A tryptophan on one strand of the target, a TonB-dependent receptor-like beta-barrel domain-containing protein from Escherichia coli, lies beneath a cluster of side chains from a 90-residue minibinder.

The target sequence is: MDYSGLDAGIKGKISNILDVGLSYALIHADAKRKDIGKITDLPTQTMTAWMTLKPWEPLSVTLSEEARSSSYSNSDGSQKAAGFAVTHIRADYTLGHGFSVNASVNNLFDTKYAYSEGFIEEGRNFWAGIEYTF

The binder starts as: MEELLEFVERIAQRLADEFGLEPYREERPDLVIIVLGASLGDGIRLFIIIVIPKDGRLIIEIFIGGDEDINPEDAIRYYQRHWEQRRRRQ

The two are predicted to dock like this:
Amino acid sequence: MDYSGLDAGIKGKISNILDVGLSYALIHADAKRKDIGKITDLPTQTMTAWMTLKPWEPLSVTLSEEARSSSYSNSDGSQKAAGFAVTHIRADYTLGHGFSVNASVNNLFDTKYAYSEGFIEEGRNFWAGIEYTF
Amino acid sequence: MEELLEFVERIAQRLADEFGLEPYREERPDLVIIVLGASLGDGIRLFIIIVIPKDGRLIIEIFIGGDEDINPEDAIRYYQRHWEQRRRRQ
Repeated sequence: MDYSGLDAGIKGKISNILDVGLSYALIHADAKRKDIGKITDLPTQTMTAWMTLKPWEPLSVTLSEEARSSSYSNSDGSQKAAGFAVTHIRADYTLGHGFSVNASVNNLFDTKYAYSEGFIEEGRNFWAGIEYTF
Repeated sequence: MEELLEFVERIAQRLADEFGLEPYREERPDLVIIVLGASLGDGIRLFIIIVIPKDGRLIIEIFIGGDEDINPEDAIRYYQRHWEQRRRRQ
């Protein structure tokens, strides 16, 4: 029986105003591909770390990091995506009366990255939003 | 709910007409998504994404990205990734 993956995480409150979390995943490559003469069971590792600061009640600011090891995009090893680390920041603010707002900067450092070779992900980008619950 | 959807669709159409855009609409079992896209010049795209969950919420989000070829389906995909990250902390 092959391990197909490992997924583990931890999160906690450091103080009344600071939360943190870390998750880690290890994905075992497909061992059934050995019949094509290549080793395809190289592990893929992913990690997400975040911290959320809540300096006063309506406001939270989250900084997060997503990191991934290099990986093969197909079973014969002909496509390989490089490893990367990407940083995101988000703020959420509760206005009251059913309203809340948010703003984000994704890919804060404008890292060039891809989950699959040839499919480049978006560079630094921005979100802002309003949510109303009635 | 139908009154809210009709109102939001009317507003979205007025915005689309003013900026010369056609709204993209996607209906799913639990929500309706309306996307308005505009070019800000120099390869920068803006999307206004309106999500109307059938559980009594209204969500309006604005996306600004640098790829001039981003279409509404790509914007929805970016919204879904953003939304899933937000939900994972709950």

That tryptophan is Trp127. The binder's fourth strand pairs, backbone to backbone, with the target strand that carries it, while the binder's second helix lies across the neighbouring surface. All structures here are predicted, and every effect on binding is judged from those computed complexes, not measured. Each mutant is compared with the parent sequence, meaning the best design up to that point.

The first mutant has lysine in place of Leu58 and glutamate in place of Arg81. Leu58 shares a backbone hydrogen bond with target Tyr132, and Arg81 forms a salt bridge with target Glu121. According to the structural model, the pair decreases binding. No reliable complex emerges. Facing Glu121 with another acid could be responsible, as could putting a charge at a hydrophobic strand position.

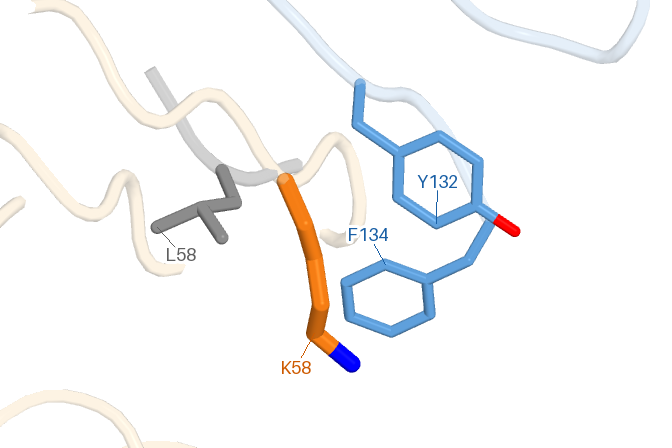
Lysine (new, orange) in place of Leu58 (old, gray), overlaid on the parent's pose, with target Tyr132 and Phe134 in blue. Throughout, dashed lines are the polar contacts of just the one model drawn; the discussion ignores those that don't recur across predictions.

Isoleucine in place of Phe63 alters a strand residue that rests against target Asn125 and Trp127. The mutant is likely a poorer binder than the parent sequence. Its placement on the target is uncertain, but a short, branched side chain presumably covers the indole less well than a flat ring does.

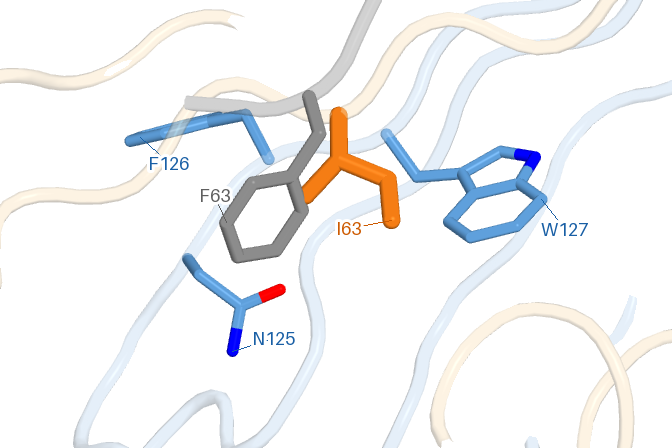
Isoleucine in place of Phe63, with target Asn125, Phe126 and Trp127.

Arginine in place of Gln85 changes a residue of the second helix that only grazes target His88. The modelled interface is plausibly more stable, and the mutation is carried forward. Arg85 lies properly against His88, probably because of its longer reach and flat guanidinium group. Elsewhere, binder Met1 meets target Phe134, and binder Glu61 exchanges a contact with target Gly129 for a hydrogen bond to Asn102.

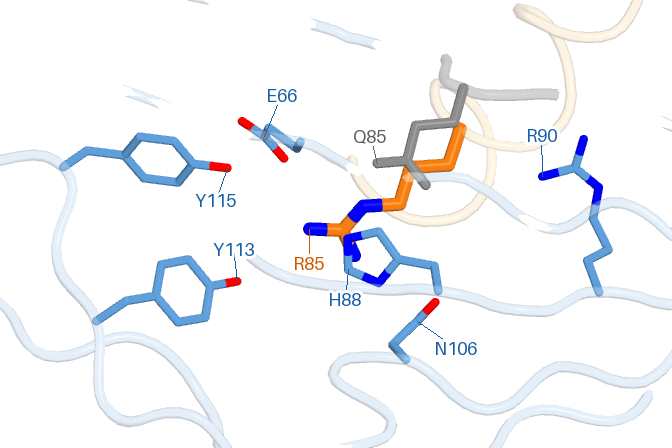
Arginine in place of Gln85, with target residues including Glu66, His88 and Asn106.

Valine in place of Gly56 is combined with asparagine in place of Tyr78. The loop glycine makes a backbone hydrogen bond with target Phe134, while the tyrosine hydrogen-bonds to target Glu122 and leans on both it and Trp127. Predicted affinity is much lower than that of the parent sequence, and no dependable binding geometry is found. Valine may strain the loop, and asparagine is probably too short to span the tyrosine's partners.

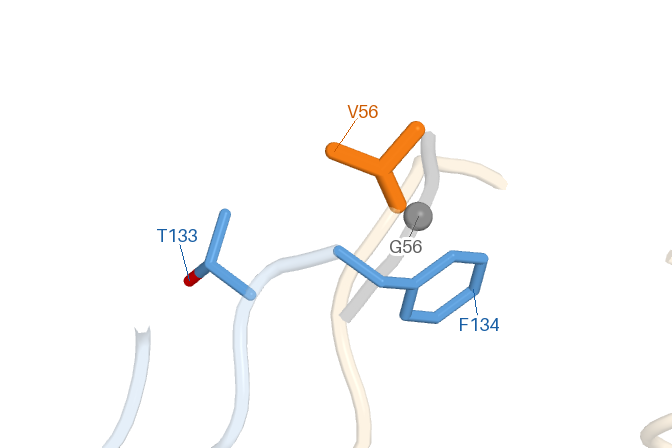
Valine in place of Gly56, with target Thr133 and Phe134.

Another mutant carries tryptophan in place of Ile59 and valine in place of Tyr79. The original residues touch target Glu131 and Trp127, respectively. In the prediction it behaves as a severely compromised binder, with no settled position on the target. Crowding along the paired strands and loss of an aromatic neighbour for Trp127 are both possible causes.

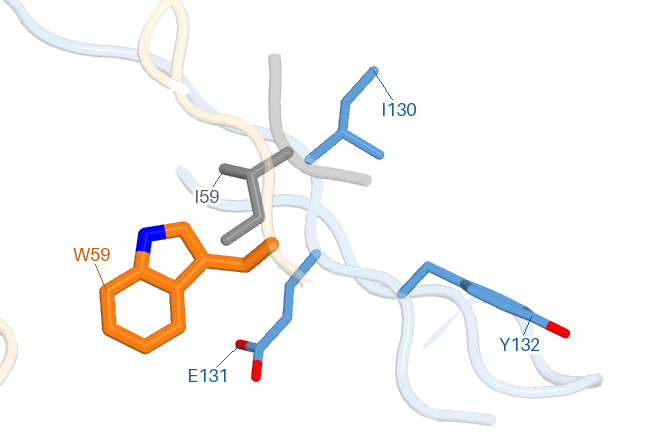
Tryptophan in place of Ile59, with target Ile130, Glu131 and Tyr132.

Aspartate in place of Glu61 shortens a strand side chain that hydrogen-bonds to target Asn102 and touches Trp127. The structural model indicates that this decreases binding. Asp61 still meets Trp127 but loses the hydrogen bond. With the charge unchanged, the likely explanation is that the carboxylate falls a methylene short of its partner.

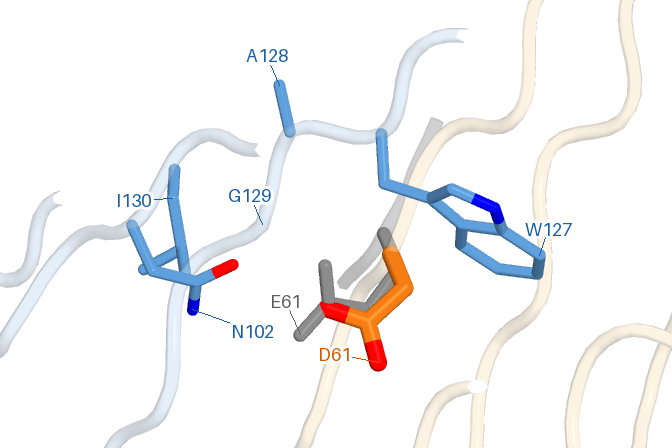
Aspartate in place of Glu61, with target residues including Asn102 and Trp127.

Leucine in place of Phe63 comes together with histidine in place of Arg89. Phe63 covers target Asn125 and Trp127, while Arg89, in the binder's tail, touches target Thr62 and pairs with Asp92, close to the like charge of Arg90. This is likely a far poorer binder than the parent sequence. The complex is too uncertain to reveal new contacts, and this mutant alone cannot apportion the loss.

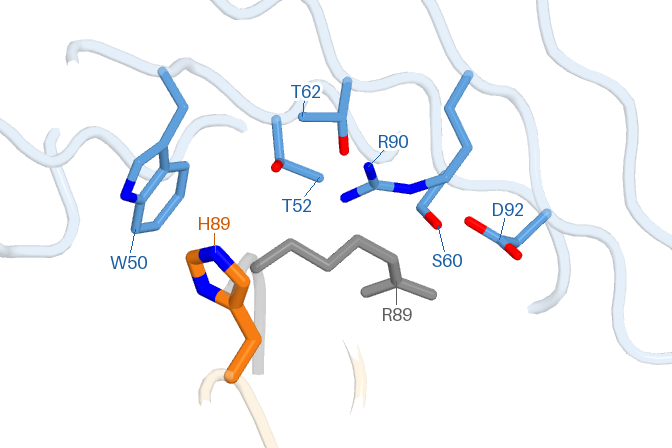
Histidine in place of Arg89, overlaid on the parent's pose, with target residues including Thr62, Arg90 and Asp92.

Leucine in place of Phe63 then appears by itself, again removing the ring beside target Asn125 and Trp127. The predicted interface is plausibly much less stable, and the binder finds no convincing placement. This mutation could therefore account for the preceding result without any help from histidine. As with isoleucine, hydrophobicity alone seems an inadequate substitute for an aromatic face.

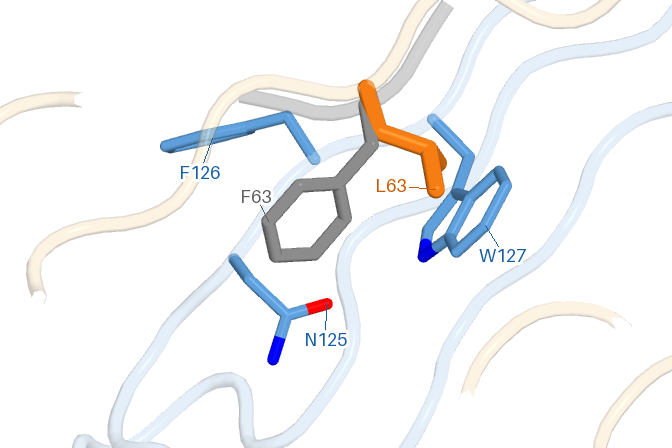
Leucine in place of Phe63, overlaid on the parent's pose, with target Asn125, Phe126 and Trp127.

Leucine in place of Phe63 is next joined by proline in place of Gly66, a loop residue that just brushes target Glu122. Computed affinity is lower than that of the parent sequence. Leu63 touches target Trp127 but not Asn125, and Pro66 remains at the fringe of Glu122. Binder Met1, Glu61 and Arg89 also lose their respective contacts with target Phe134, Asn102 and Thr62. Proline may soften the penalty by stiffening the loop, but leucine apparently still covers too little surface.

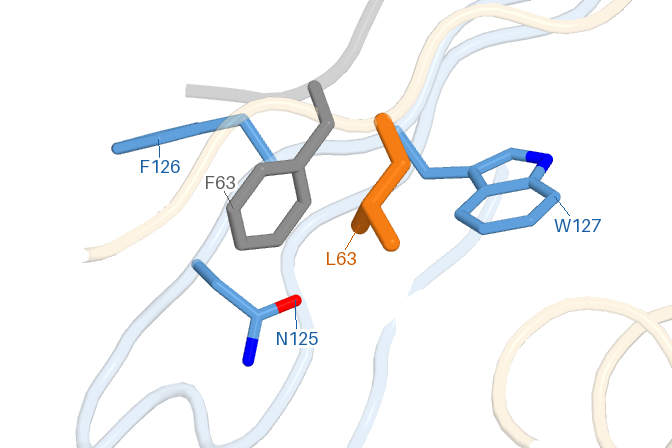
Leucine in place of Phe63, with target Asn125, Phe126 and Trp127.

Leucine in place of Ile62 is paired with tryptophan in place of Arg86. Ile62 bonds through its backbone to target Ala128, and Arg86, on the second helix, lies against target Arg90 while forming a salt bridge with Glu131. The mutant is modelled as a greatly improved binder and becomes the parent sequence.

Leu62 keeps the backbone bond. Trp86 gives up the salt bridge, spreads over target Thr62, Ser64, His88, Ile89 and Arg90, and hydrogen-bonds to Asn106. Binder His82 also gains a bond to Asn106, binder Arg89 moves away from target Thr62 and Arg90 toward Thr48, and binder Glu61 loses its bond to target Asn102. An indole suits such a patch, offering a broad face and a hydrogen-bond donor. The contacts thus point to Trp86, although neither mutation is tested alone.

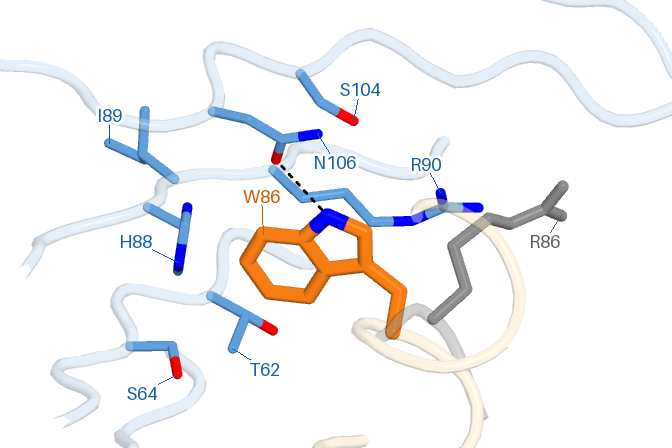
Tryptophan in place of Arg86, with target residues including Thr62, His88, Arg90 and Asn106.

Isoleucine in place of Glu61 and phenylalanine in place of Tyr78 remove polar groups from residues adjoining target Trp127. Tyr78 also touches and hydrogen-bonds to target Glu122. According to the structural model, binding decreases sharply, and no trustworthy arrangement remains. Phenylalanine cannot make the tyrosine's hydrogen bond, and isoleucine may be ill suited to the polar surroundings of position 61, but their effects are not separated.

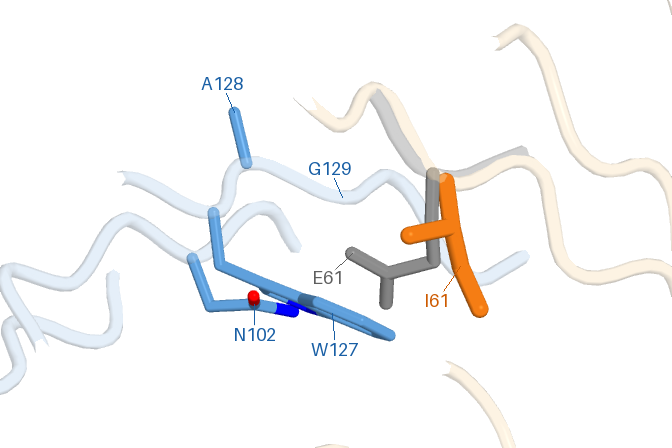
Isoleucine in place of Glu61, with target Asn102, Trp127, Ala128 and Gly129.

Lysine in place of Glu61 and glutamate in place of Arg81 reverse two charges, the first beside target Trp127 and the second in the salt bridge with target Glu121. The result is likely a much poorer binder than the parent sequence. Its contacts cannot be read with confidence. Although the binder's net charge is preserved, each new side chain may face a like charge on the target.

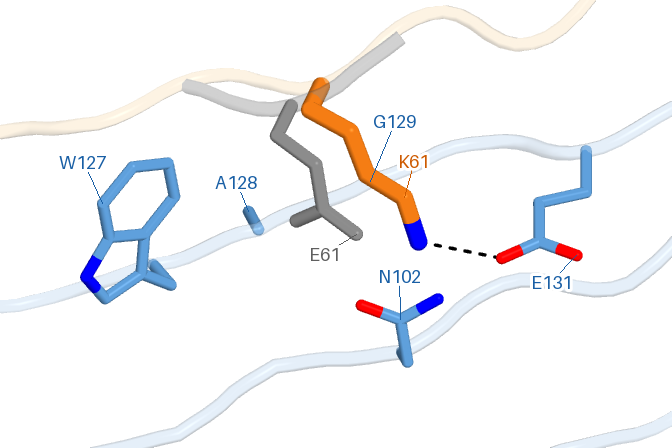
Lysine in place of Glu61, with target residues including Asn102, Trp127 and Glu131.

Lysine in place of Glu61, next to target Trp127, is also combined with methionine in place of Arg89. In this parent, Arg89 hydrogen-bonds to target Thr48 and Ser64, rests on Thr48 and Trp50, and forms a salt bridge with Glu66. The computed interface is plausibly far less stable. Lys61 keeps the Trp127 contact and reaches target Asn102, but sits near the positive Arg90. Met89 touches target Trp50 and Ser64 without polar bonds. Repulsion and lost bonds probably outweigh a new salt bridge from binder Arg85 to target Glu66.

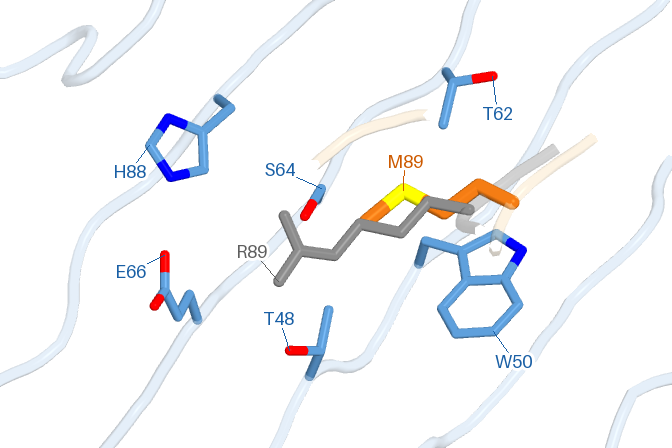
Methionine in place of Arg89, with target residues including Thr48, Trp50, Ser64 and Glu66.

Isoleucine in place of Leu4 accompanies phenylalanine in place of Leu58. Leu4, on the first helix, contacts target Phe134, and Leu58 pairs with the backbone of target Tyr132. Expected affinity is lower than that of the parent sequence. Both contacts survive, while binder Arg81 gains target Tyr115 as a neighbour and binder Arg85 pairs with target Glu66. The contacts do not explain the decline.

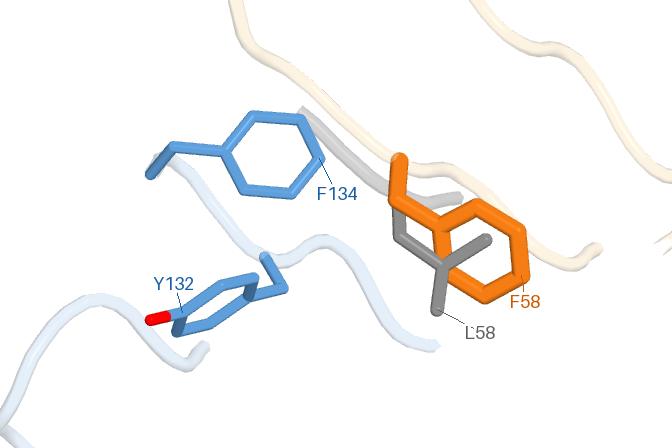
Phenylalanine in place of Leu58, with target Tyr132 and Phe134.

Tyrosine in place of Phe19 comes with valine in place of Gly65. Phe19, on the first helix, has no persistent contact with the target, and Gly65, at the end of the fourth strand, only skims target Glu122 and Asn125. In the model this mutant behaves as an improved binder, and both mutations are kept. Val65 nestles against Glu122 and Asn125, whereas Tyr19 stays out of the interface. Binder Asp67 now leans on Glu122, binder Gly66 loses its backbone bond to that residue, and binder Glu61 leaves target Trp127. Valine plausibly fills a gap, though an indirect contribution from tyrosine cannot be excluded.

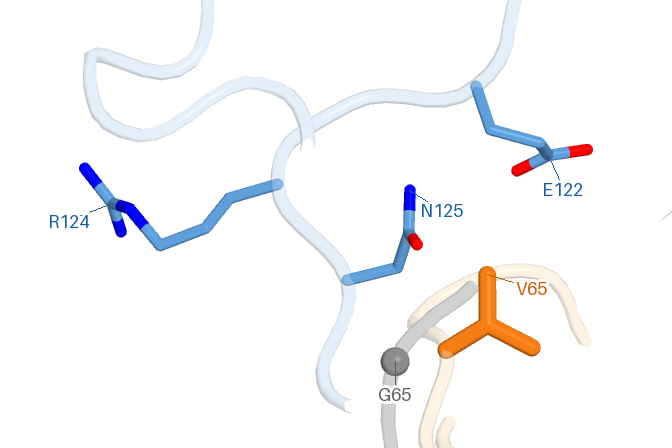
Valine in place of Gly65, with target Glu122, Arg124 and Asn125.

Proline in place of Gly66 and threonine in place of Asp74 alter a loop and a helix position, neither in steady contact with the target. According to the structural model, binding is essentially unaffected, so the parent sequence stands. Pro66 scarcely reaches target Arg124, Thr74 makes no lasting contact, and binder Tyr78 slips off target Trp127. These peripheral positions appear to tolerate the pair without profiting from it.

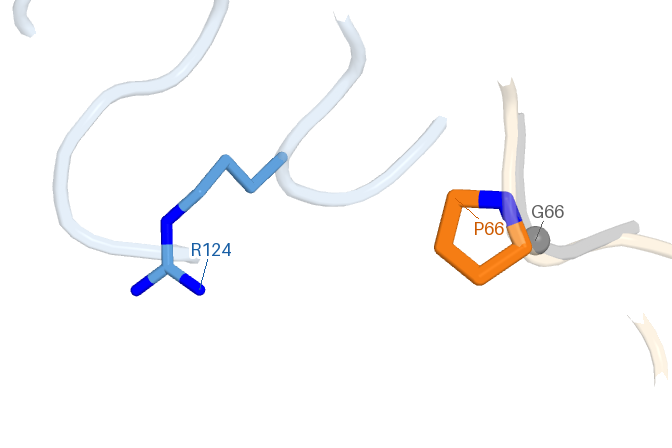
Proline in place of Gly66, with target Arg124.

The best design overall carries Tyr19, Leu62, Val65, Arg85 and Trp86. Its interface is modelled with confidence, and it is predicted to bind far better than the starting design.

Its sequence is: MEELLEFVERIAQRLADEYGLEPYREERPDLVIIVLGASLGDGIRLFIIIVIPKDGRLIIELFIVGDEDINPEDAIRYYQRHWERWRRRQ

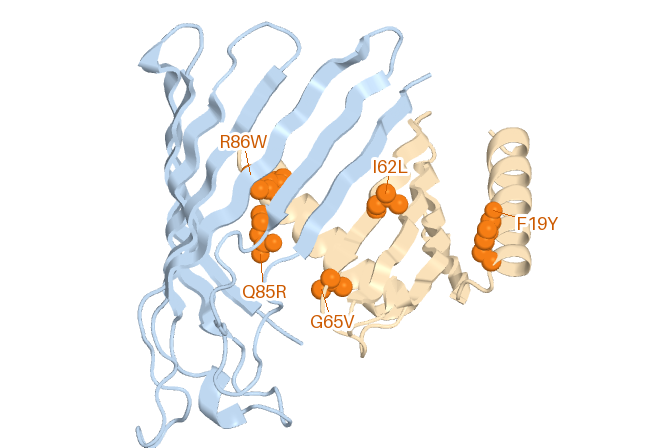
The whole final complex, with the target pale blue, the binder pale orange and the side chains that differ from the start as orange spheres.

The predictions favor a binder that pairs its backbone, through residues 56 to 64, with the target from Phe126 to Phe134, and surrounds target Trp127 with Ile49, Phe63, Tyr78, Tyr79 and His82. Along the binder's strand, they favor an aromatic ring at 63, the reach of glutamate at 61 and, probably, a small hydrophobic side chain at 65. On the second helix, they favor arginine at 85 against target His88 and, in company with Leu62, tryptophan at 86 across the patch between target Thr62 and Asn106. Tyr78, Arg81 and Arg89 supply polar bonds that seem worth preserving, though the evidence comes from double mutants.

The clearest things to avoid are leucine or isoleucine at 63 and a shorter acid at 61. Paired mutations also argue against reversing the charge at 61 or 81, replacing Leu58, adding bulk at 56 or 59, and shrinking the tyrosines beside target Trp127.